Engineer: The target is a MoaD/ThiS family protein from Eubacteriales, possibly just one domain of it: MALIRFLAPFNKITKVDSLQLDVKSIREMAGELVNIFGKEMDVILNKEGELSPGIVILVNRRNAHTLKGADTVLQEDSEVIIVPYIYGG

The starting nanobody, numbered sequentially along its chain, is: QVQLVESGGGSVQAGGSLRLSCAASGRTEDIKAPAWFRQAPGKERENVAVISLDGRMIYYAESVKGRFTISRDNAKNTVYLQMNSLKPEDTAVYYCAASTDVKGRPYNTDAYNYWGQGTQVTVSS

This is the structural model for those sequences.
């Protein structure tokens, strides 16, 4: 299962710092997070189904935007870190 | 219409292990995310672990990560909690819980509308 970690402010939405998911892509992960935590997590993908530019997702310490974006493949023991891109307060 | 029955509680020394079981019966097709909670004397009931019925999501409370393992038996509608490296702070009544509606956070008691009777776990120092 992939380990999904939430940094602030996402951990304020989920009220947990991490959970494990059996998902094969960032797109699948985004769908499951909405299923689990509701519409507040509907910020990971944009309206076109691509990675939101306001989100940094690290897959094994690499930015998913430099990989295949939402179609980035997750392995069984992948570590995914969800970090909001917040520029300015 | 869902009945949950816990078993496996008891008394152990610190560092010991216990395995809890939760058997579900009735309209188990309505269950979405079975979970374990616990309540120590004088404290609020808190989530310990959650597993989805398809096994694709697992969550652990920070206080039990690396020591407790939640699992399920595909054939028996049974959820287990393997508790290793037990500490006196783990002393509590442990409850099995189930939800028929995945509204809100799966670690909040409000998300669950079916509860077992609880099983006592006591860890001596």
């Amino acid at each position: 299962m992939a380990l999904i970690r939430f940094l602030a402010p996402f951990n304020k939405i989920t009220k947990v710092d991490s959970l494990q998911l059996d998902v094969k892509s960032i797109r699948e992960m985004a769908g499951e997070l909405v299923n689990i935590f509701g519409k507040e997590m509907d910020v990971i993908l944009n309206k076109e189904g691509e990675l939101s530019p306001g989100i940094v997702i690290l897959v094994n310490r690499r930015n998913a935007h430099t990989l295949k974006g939402a179609d980035t493949v997750l392995q069984e023991d992948s570590e995914v870190i969800i970090v909001p891109y917040i520029y300015g307060g | 219409q869902v009945q949950l029955v816990e078993s496996g509680g008891g008394s152990v020394q610190a560092g010991g292990s216990l395995r809890l079981s939760c058997a579900a019966s009735g309209r188990t097709e309505d269950i979405k995310a079975p979970a374990w909670f616990r309540q120590a004397p004088g404290k609020e009931r808190e989530n310990v672990a959650v597993i989805s019925l398809d096994g694709r999501m697992i969550y652990y409370a920070e206080s039990v990560k690396g020591r407790f393992t939640i699992s399920r038996d595909n054939a028996k509608n049974t959820v287990y909690l393997q508790m290793n490296s037990l500490k006196p702070e783990d002393t509590a009544v442990y409850y099995c819980a189930a939800s028929t509606d995945v509204k809100g956070r799966p670690y909040n008691t409000d998300a669950y509308n079916y509860w077992g009777q609880g099983t006592q776990v006591t860890v001596s120092s």

Analyst: Every structure and binding outcome here comes from computation, and none is measured.

Engineer: What happens with R56Y and I58T in the binder's CDR2, plus R105Y in CDR3?

Analyst: The starting design has no reliable placement on the target, so the old residues have no known partners. Predicted binding is reduced. The variant's placement is just as uncertain, so contacts cannot explain why. The start remains the incumbent, our best design so far.

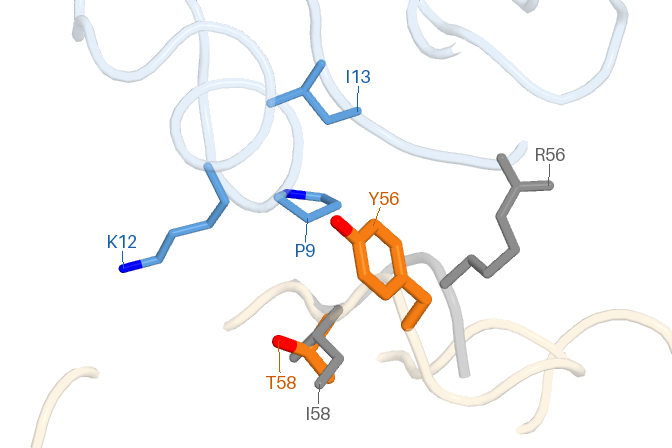
R56Y and I58T near target Pro9, Lys12 and Ile13, with the old binder laid onto the new pose, old side chains in gray, new ones in orange and target residues in blue. In every panel, a dashed line is a polar contact in that particular model; only those that persist from model to model count as bonds in the text.

Engineer: What about Y107A in CDR3?

Analyst: Tyr107 likewise has no assignable partner. This edit improves predicted binding and is carried forward. The binder now has a defined pose, with Ala107 grazing target Lys15 and Val16. The bulky ring may have kept the loop from settling there.

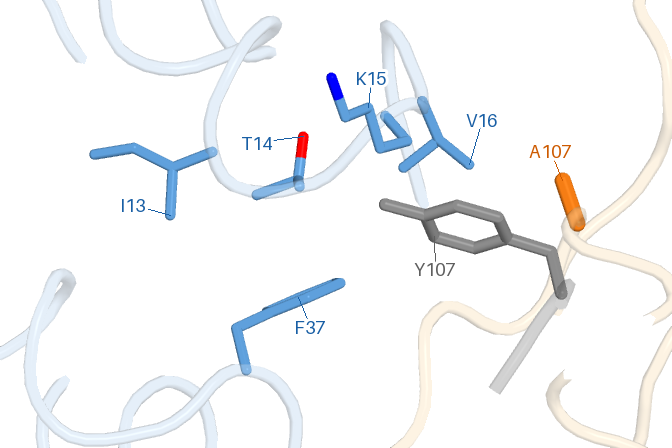
Y107A with target Ile13, Thr14, Lys15, Val16 and Phe37.

Engineer: How does the new incumbent respond to R56N, I58V and G104L?

Analyst: In CDR2, Arg56 forms a salt bridge with target Glu28, rests against Asp22 and hydrogen-bonds to its backbone. Ile58 packs against target Met1 and pairs backbones with Gln20, while Gly104 in CDR3 brushes target Ile36. Predicted affinity is much lower, and the pose becomes uncertain. Losing the positive charge is a plausible cause, but the edits cannot be separated.

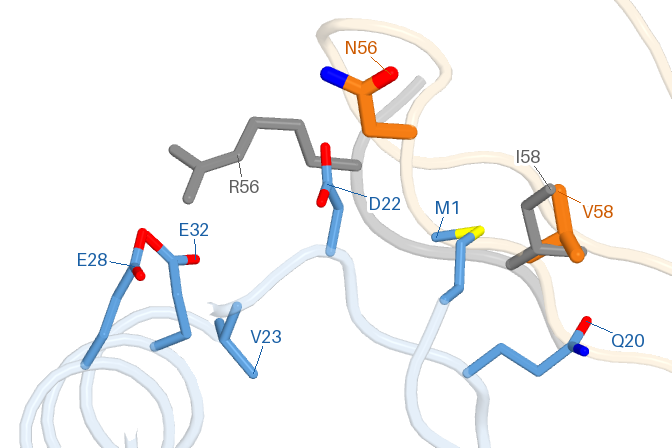
R56N and I58V laid onto the earlier pose, with target Met1, Gln20, Asp22, Glu28 and Glu32.

Engineer: And V102I in CDR3?

Analyst: Val102 lightly touches target Asn35 and Ile36. Predicted binding is essentially unchanged, so the incumbent stays. Ile102 only skims target Ile36, suggesting that the extra carbon buries little. Binder framework residue Lys65 also comes near the like-charged target Arg5.

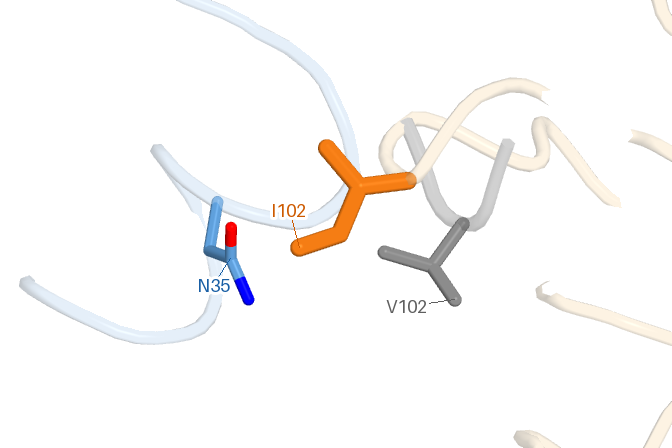
V102I beside target Asn35.

Engineer: Suppose V102I is paired with R105G.

Analyst: Val102 has those same light contacts. Arg105 lies against target Lys15 and hydrogen-bonds to the backbone of Phe37. The pair is predicted to strengthen binding, and both edits are kept. Ile102 grazes target Ile36, Gly105 grazes Ile36 and Phe37, and binder Met57 gains packing against target Leu19. Since V102I alone is neutral, R105G probably makes the difference, perhaps by removing a long, positive side chain from beside a lysine.

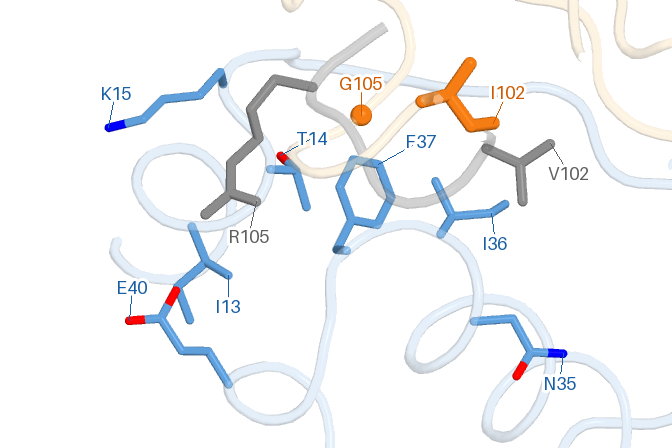
R105G and V102I with target Lys15, Asn35, Ile36 and Phe37.

Engineer: What do R56A and G105S do together?

Analyst: Arg56 now bridges both Glu28 and Glu32 of the target, besides holding Asp22. Gly105 sits lightly against target Ile36 and Phe37. These edits are predicted to destabilize the complex. Ala56 retains only the backbone pairing with target Asp22. Ser105 hydrogen-bonds to the target's Thr14 backbone and meets Lys15, and binder Pro106 gains target Val16. Those gains probably fail to repay the lost salt bridges.

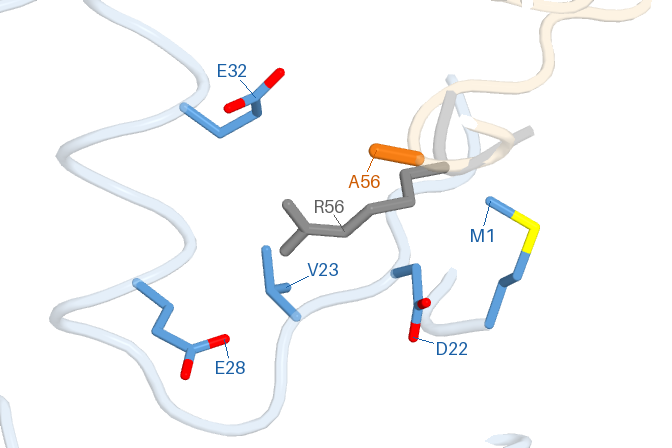
R56A with target Asp22, Glu28 and Glu32.

Engineer: How about I58V, I102V and G105E?

Analyst: Ile58 contacts target Met1 and Gln20, Ile102 brushes Ile36, and Gly105 brushes Ile36 and Phe37. Predicted binding is sharply reduced. Both valines preserve their contacts, while Glu105 lies against target Lys15 without a salt bridge. Binder Asp54 also approaches target Glu32, a like charge. The loop may tolerate glutamate poorly, though the contacts do not explain so large a drop.

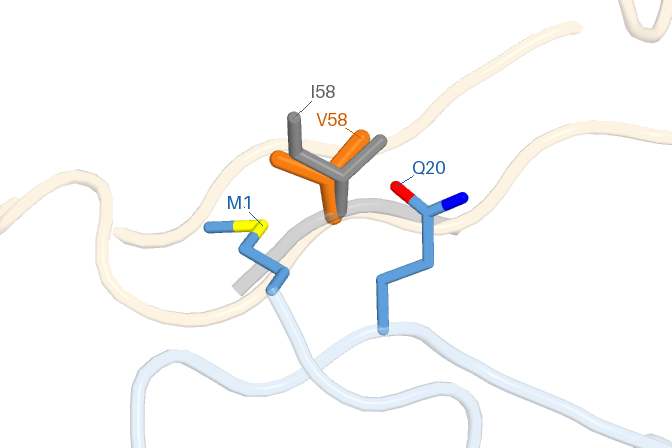
I58V with target Met1 and Gln20.

Engineer: What comes of Y59T in CDR2, with I102L and G104Y?

Analyst: Tyr59 rests on target Val16. Ile102 skims target Ile36, and Gly104 skims Thr14, Ile36 and Phe37. The variant has lower predicted affinity. Thr59 meets target Leu19 instead, Leu102 packs against Ile36, and Tyr104 just reaches Lys15. Binder Pro106 picks up target Val16, but may not make up for the missing aromatic ring. None of the edits is isolated here.

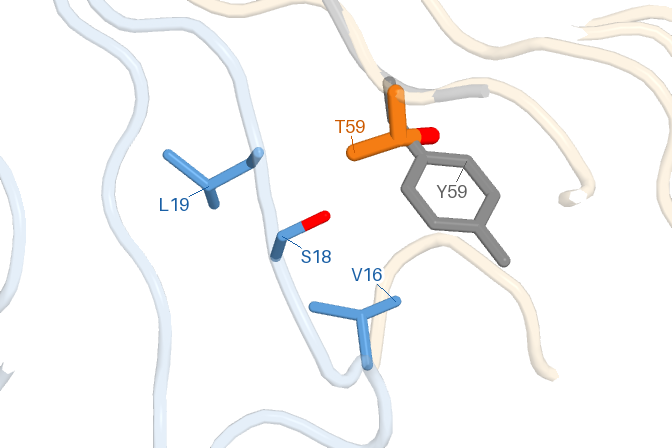
Y59T with target Val16, Ser18 and Leu19.

Engineer: And I58D by itself?

Analyst: Ile58 has its side chain against target Met1 and its backbone bonded to Gln20. The edit is predicted to weaken binding. Asp58 keeps both contacts and even adds a hydrogen bond to target Gln20. Partly shielding a charge from water beside a methionine probably costs more than that bond returns.

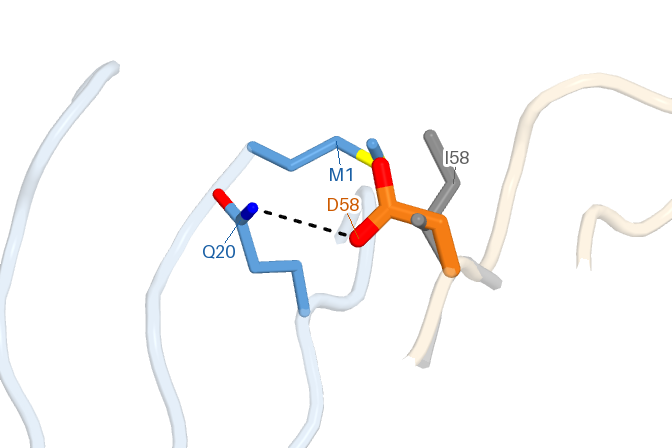
I58D with target Met1 and Gln20.

Engineer: What about the neighboring CDR2 edits M57K and I58L?

Analyst: Met57 nestles against target Leu19 and Leu21, and Ile58 contacts Met1 and Gln20. Predicted binding is reduced. Lys57 touches target Leu21 and Ile36 and forms a salt bridge with Glu32, but loses Leu19. Leu58 keeps the old contacts and adds packing against target Gln20. The leucine patch likely suits an uncharged side chain, although I58L could share the cost.

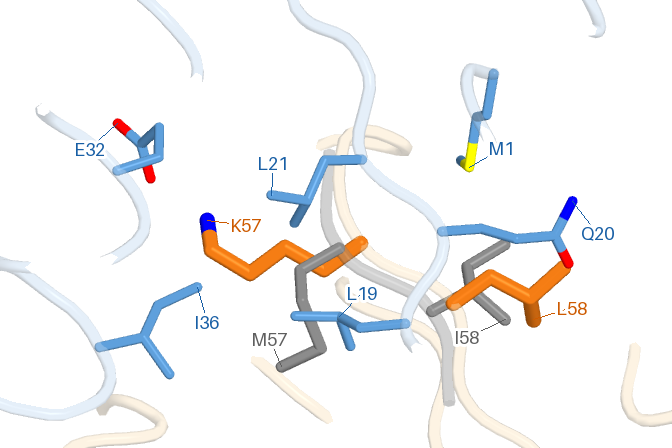
M57K and I58L with target Met1, Leu19, Gln20, Leu21, Glu32 and Ile36.

Engineer: How do two histidines fare, R56H and G105H?

Analyst: Arg56 engages target Asp22, Glu28 and Glu32, while Gly105 grazes Ile36 and Phe37. The pair is predicted to destabilize the complex greatly, and no dependable pose remains. Histidine is shorter than arginine and mostly neutral, so it probably cannot replace the salt bridges. It may also crowd the loop at 105.

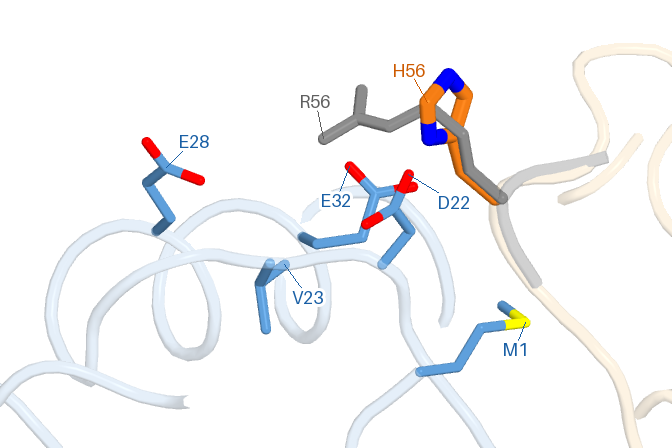
R56H with target Asp22, Glu28 and Glu32.

Engineer: What does Y59E do?

Analyst: Tyr59 lies against target Val16. With this edit alone, predicted affinity is far lower and the binder's placement becomes unreliable. A carboxylate is probably a poor substitute for a broad ring on this nonpolar spot.

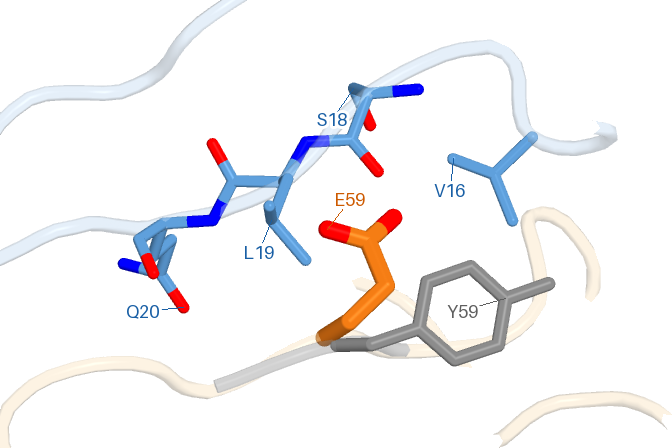
Y59E laid onto the earlier pose, with target Val16, Ser18, Leu19 and Gln20.

Engineer: And Y59H combined with A107R?

Analyst: Tyr59 covers target Val16, and Ala107 lightly touches Lys15 and Val16. The combination is predicted to weaken binding substantially. Yet His59 packs against target Val16 and Leu19, while Arg107 meets Val16 and hydrogen-bonds to the Lys15 backbone. These contacts do not account for the loss. A more polar ring at 59, or renewed bulk at 107, could be responsible.

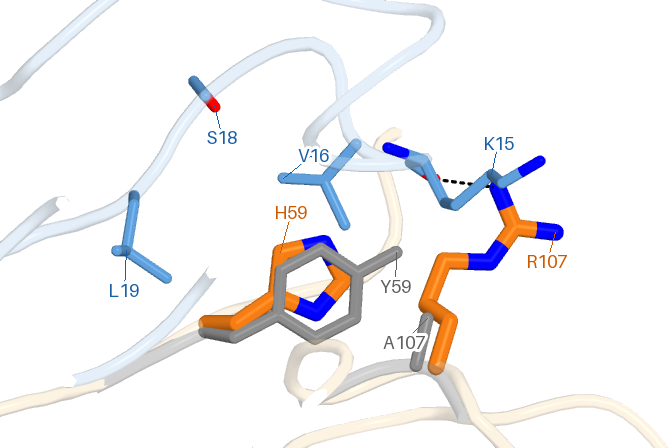
Y59H and A107R with target Lys15, Val16, Ser18 and Leu19.

Engineer: What follows from I58Y and G104H?

Analyst: Ile58 contacts target Met1 and Gln20, and Gly104 skims Thr14, Ile36 and Phe37. Predicted binding is about the same, so neither edit is kept. Tyr58 preserves its contacts, and His104 brushes target Lys15. Binder Lys103 and Pro106 gain packing against target Phe37 and Val16, respectively. However, binder Lys65 loses a hydrogen bond to target Ser18, and binder Asp54 nears target Glu32. The gains and losses may cancel.

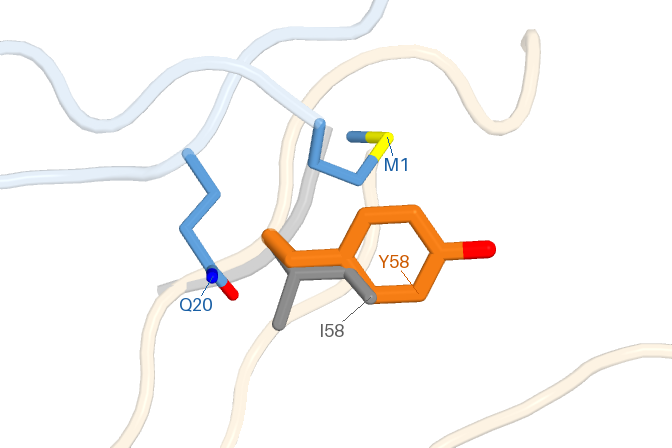
I58Y with target Met1 and Gln20.

Engineer: How about P106A in CDR3?

Analyst: Pro106 sits against target Phe37. Replacing it reduces predicted binding by a wide margin. Ala106 makes only glancing contact with target Ile36 and Phe37, and binder Asp54 again approaches target Glu32. Proline likely supplies both a nonpolar surface for the aromatic ring and a constraint on the loop's shape.

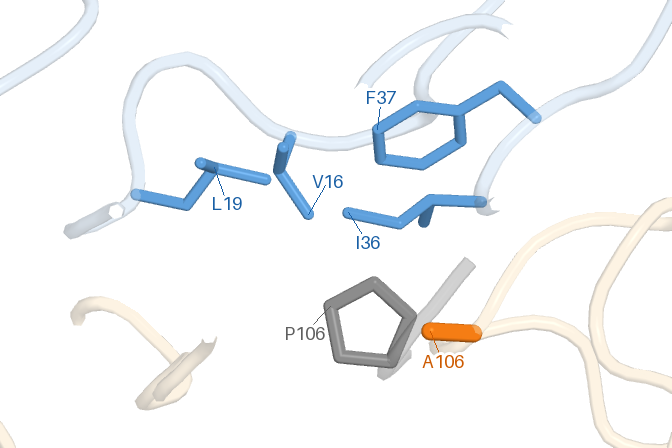
P106A with target Val16, Leu19, Ile36 and Phe37.

Engineer: What happens with R56T and G105P?

Analyst: Arg56 holds target Asp22 and both glutamates, Glu28 and Glu32. Gly105 grazes target Ile36 and Phe37. Predicted affinity is much lower, with no trustworthy pose. Threonine cannot form the salt bridges, and proline restricts a backbone that glycine leaves free, so either edit could contribute.

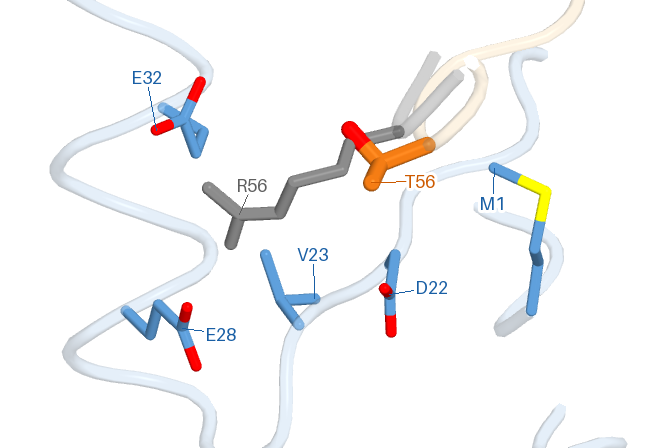
R56T laid onto the earlier pose, with target Asp22, Glu28 and Glu32.

Engineer: And R56P alone?

Analyst: Arg56 starts with the same links to target Asp22, Glu28 and Glu32. The edit is predicted to weaken binding. Pro56 still pairs backbones with target Asp22 and packs against it, but the additional hydrogen bond and both salt bridges disappear. This suggests that the arginine side chain matters beyond the backbone pairing.

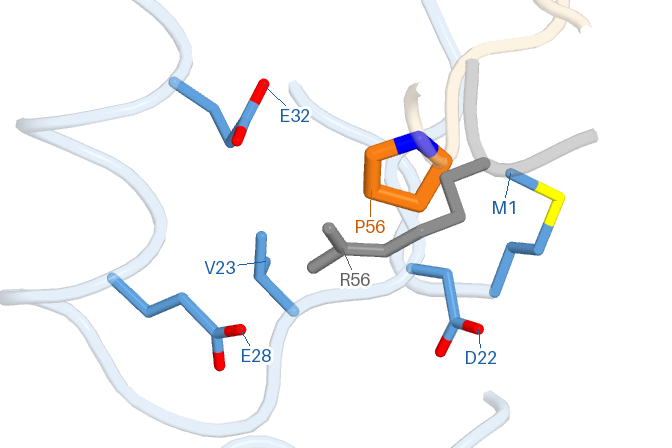
R56P with target Asp22, Glu28 and Glu32.

Engineer: What about K103S in CDR3?

Analyst: Lys103 makes only faint contact with target Ile36. The edit is predicted to stabilize the complex, and it joins the incumbent. Ser103 packs against target Phe37, and binder Pro106 gains target Val16. A short, neutral side chain may let the loop fit this nonpolar surface more closely. The gain comes despite binder Asp54 approaching target Glu32, so that pairing is probably not decisive in other variants.

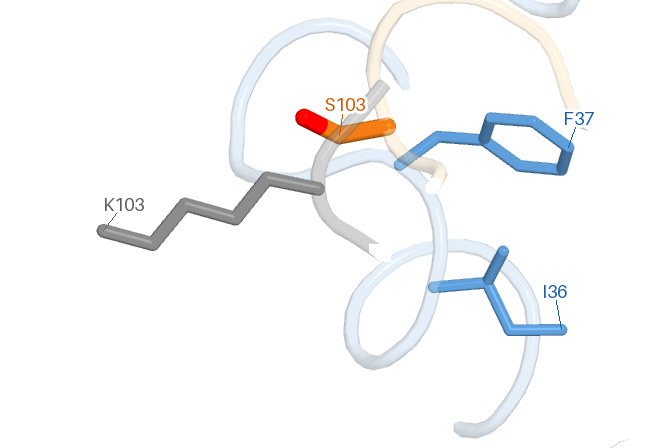
K103S with target Ile36 and Phe37.

Engineer: How do P34T in CDR1, Y59F and G104N fare?

Analyst: Pro34 has no consistent target contact, Tyr59 rests on target Val16, and Gly104 now brushes Lys15. Predicted affinity is higher, and all three edits are kept. Thr34 also lacks a steady partner, Phe59 stays on target Val16, and Asn104 still brushes Lys15. Removing the hydroxyl may suit the nonpolar site, but the contacts show no clear cause and no edit can be credited alone.

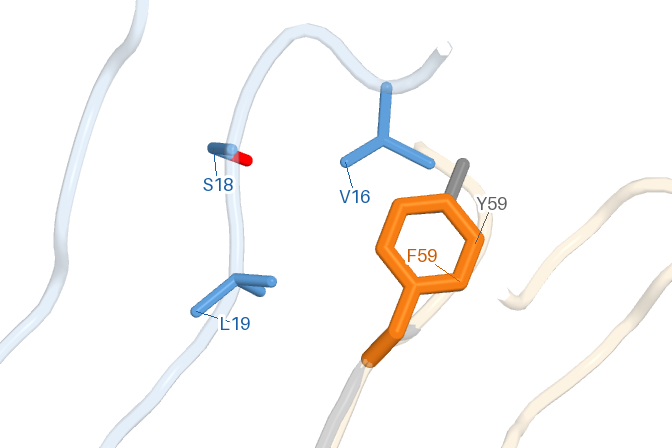
Y59F with target Val16, Ser18 and Leu19.

Engineer: Which design is best overall?

Analyst: That one, carrying P34T, Y59F, V102I, K103S, G104N, R105G and Y107A. Its modelled interface is confident, and predicted binding is greatly improved over the start. Its sequence is: QVQLVESGGGSVQAGGSLRLSCAASGRTEDIKATAWFRQAPGKERENVAVISLDGRMIFYAESVKGRFTISRDNAKNTVYLQMNSLKPEDTAVYYCAASTDISNGPANTDAYNYWGQGTQVTVSS

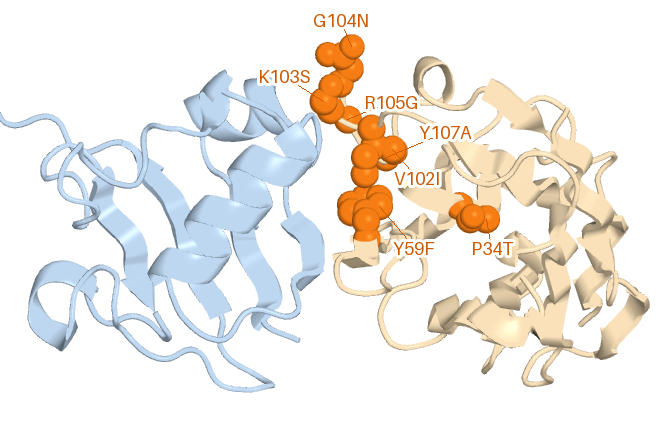
The whole final complex, with the target pale blue, the binder pale orange and side chains that differ from the start as orange spheres.

Engineer: So what does this target want from a binder?

Analyst: The predictions favor a CDR2 that pairs backbones with target Gln20 and Asp22, with Arg56 reaching target Glu28 and Glu32. They favor nonpolar side chains next to it: Met57 against target Leu19, Leu21 and Ile36, Ile58 against Met1, and an aromatic such as Phe59 on Val16. Framework Lys65 adds a hydrogen bond to target Ser18.

In CDR3, they favor Pro106 against target Val16 and Phe37, with small residues nearby: Ser103, Gly105 and Ala107. Ile102 packs against target Ile36, though its advantage over valine is unproven.

The predictions argue against replacing Arg56 or Pro106 and against acidic residues at 58 or 59. Less certainly, they disfavor lysine at 57 and bulk at 105 or 107. An added hydrogen bond or salt bridge is not enough in these models when it brings a charge onto the target's nonpolar surface.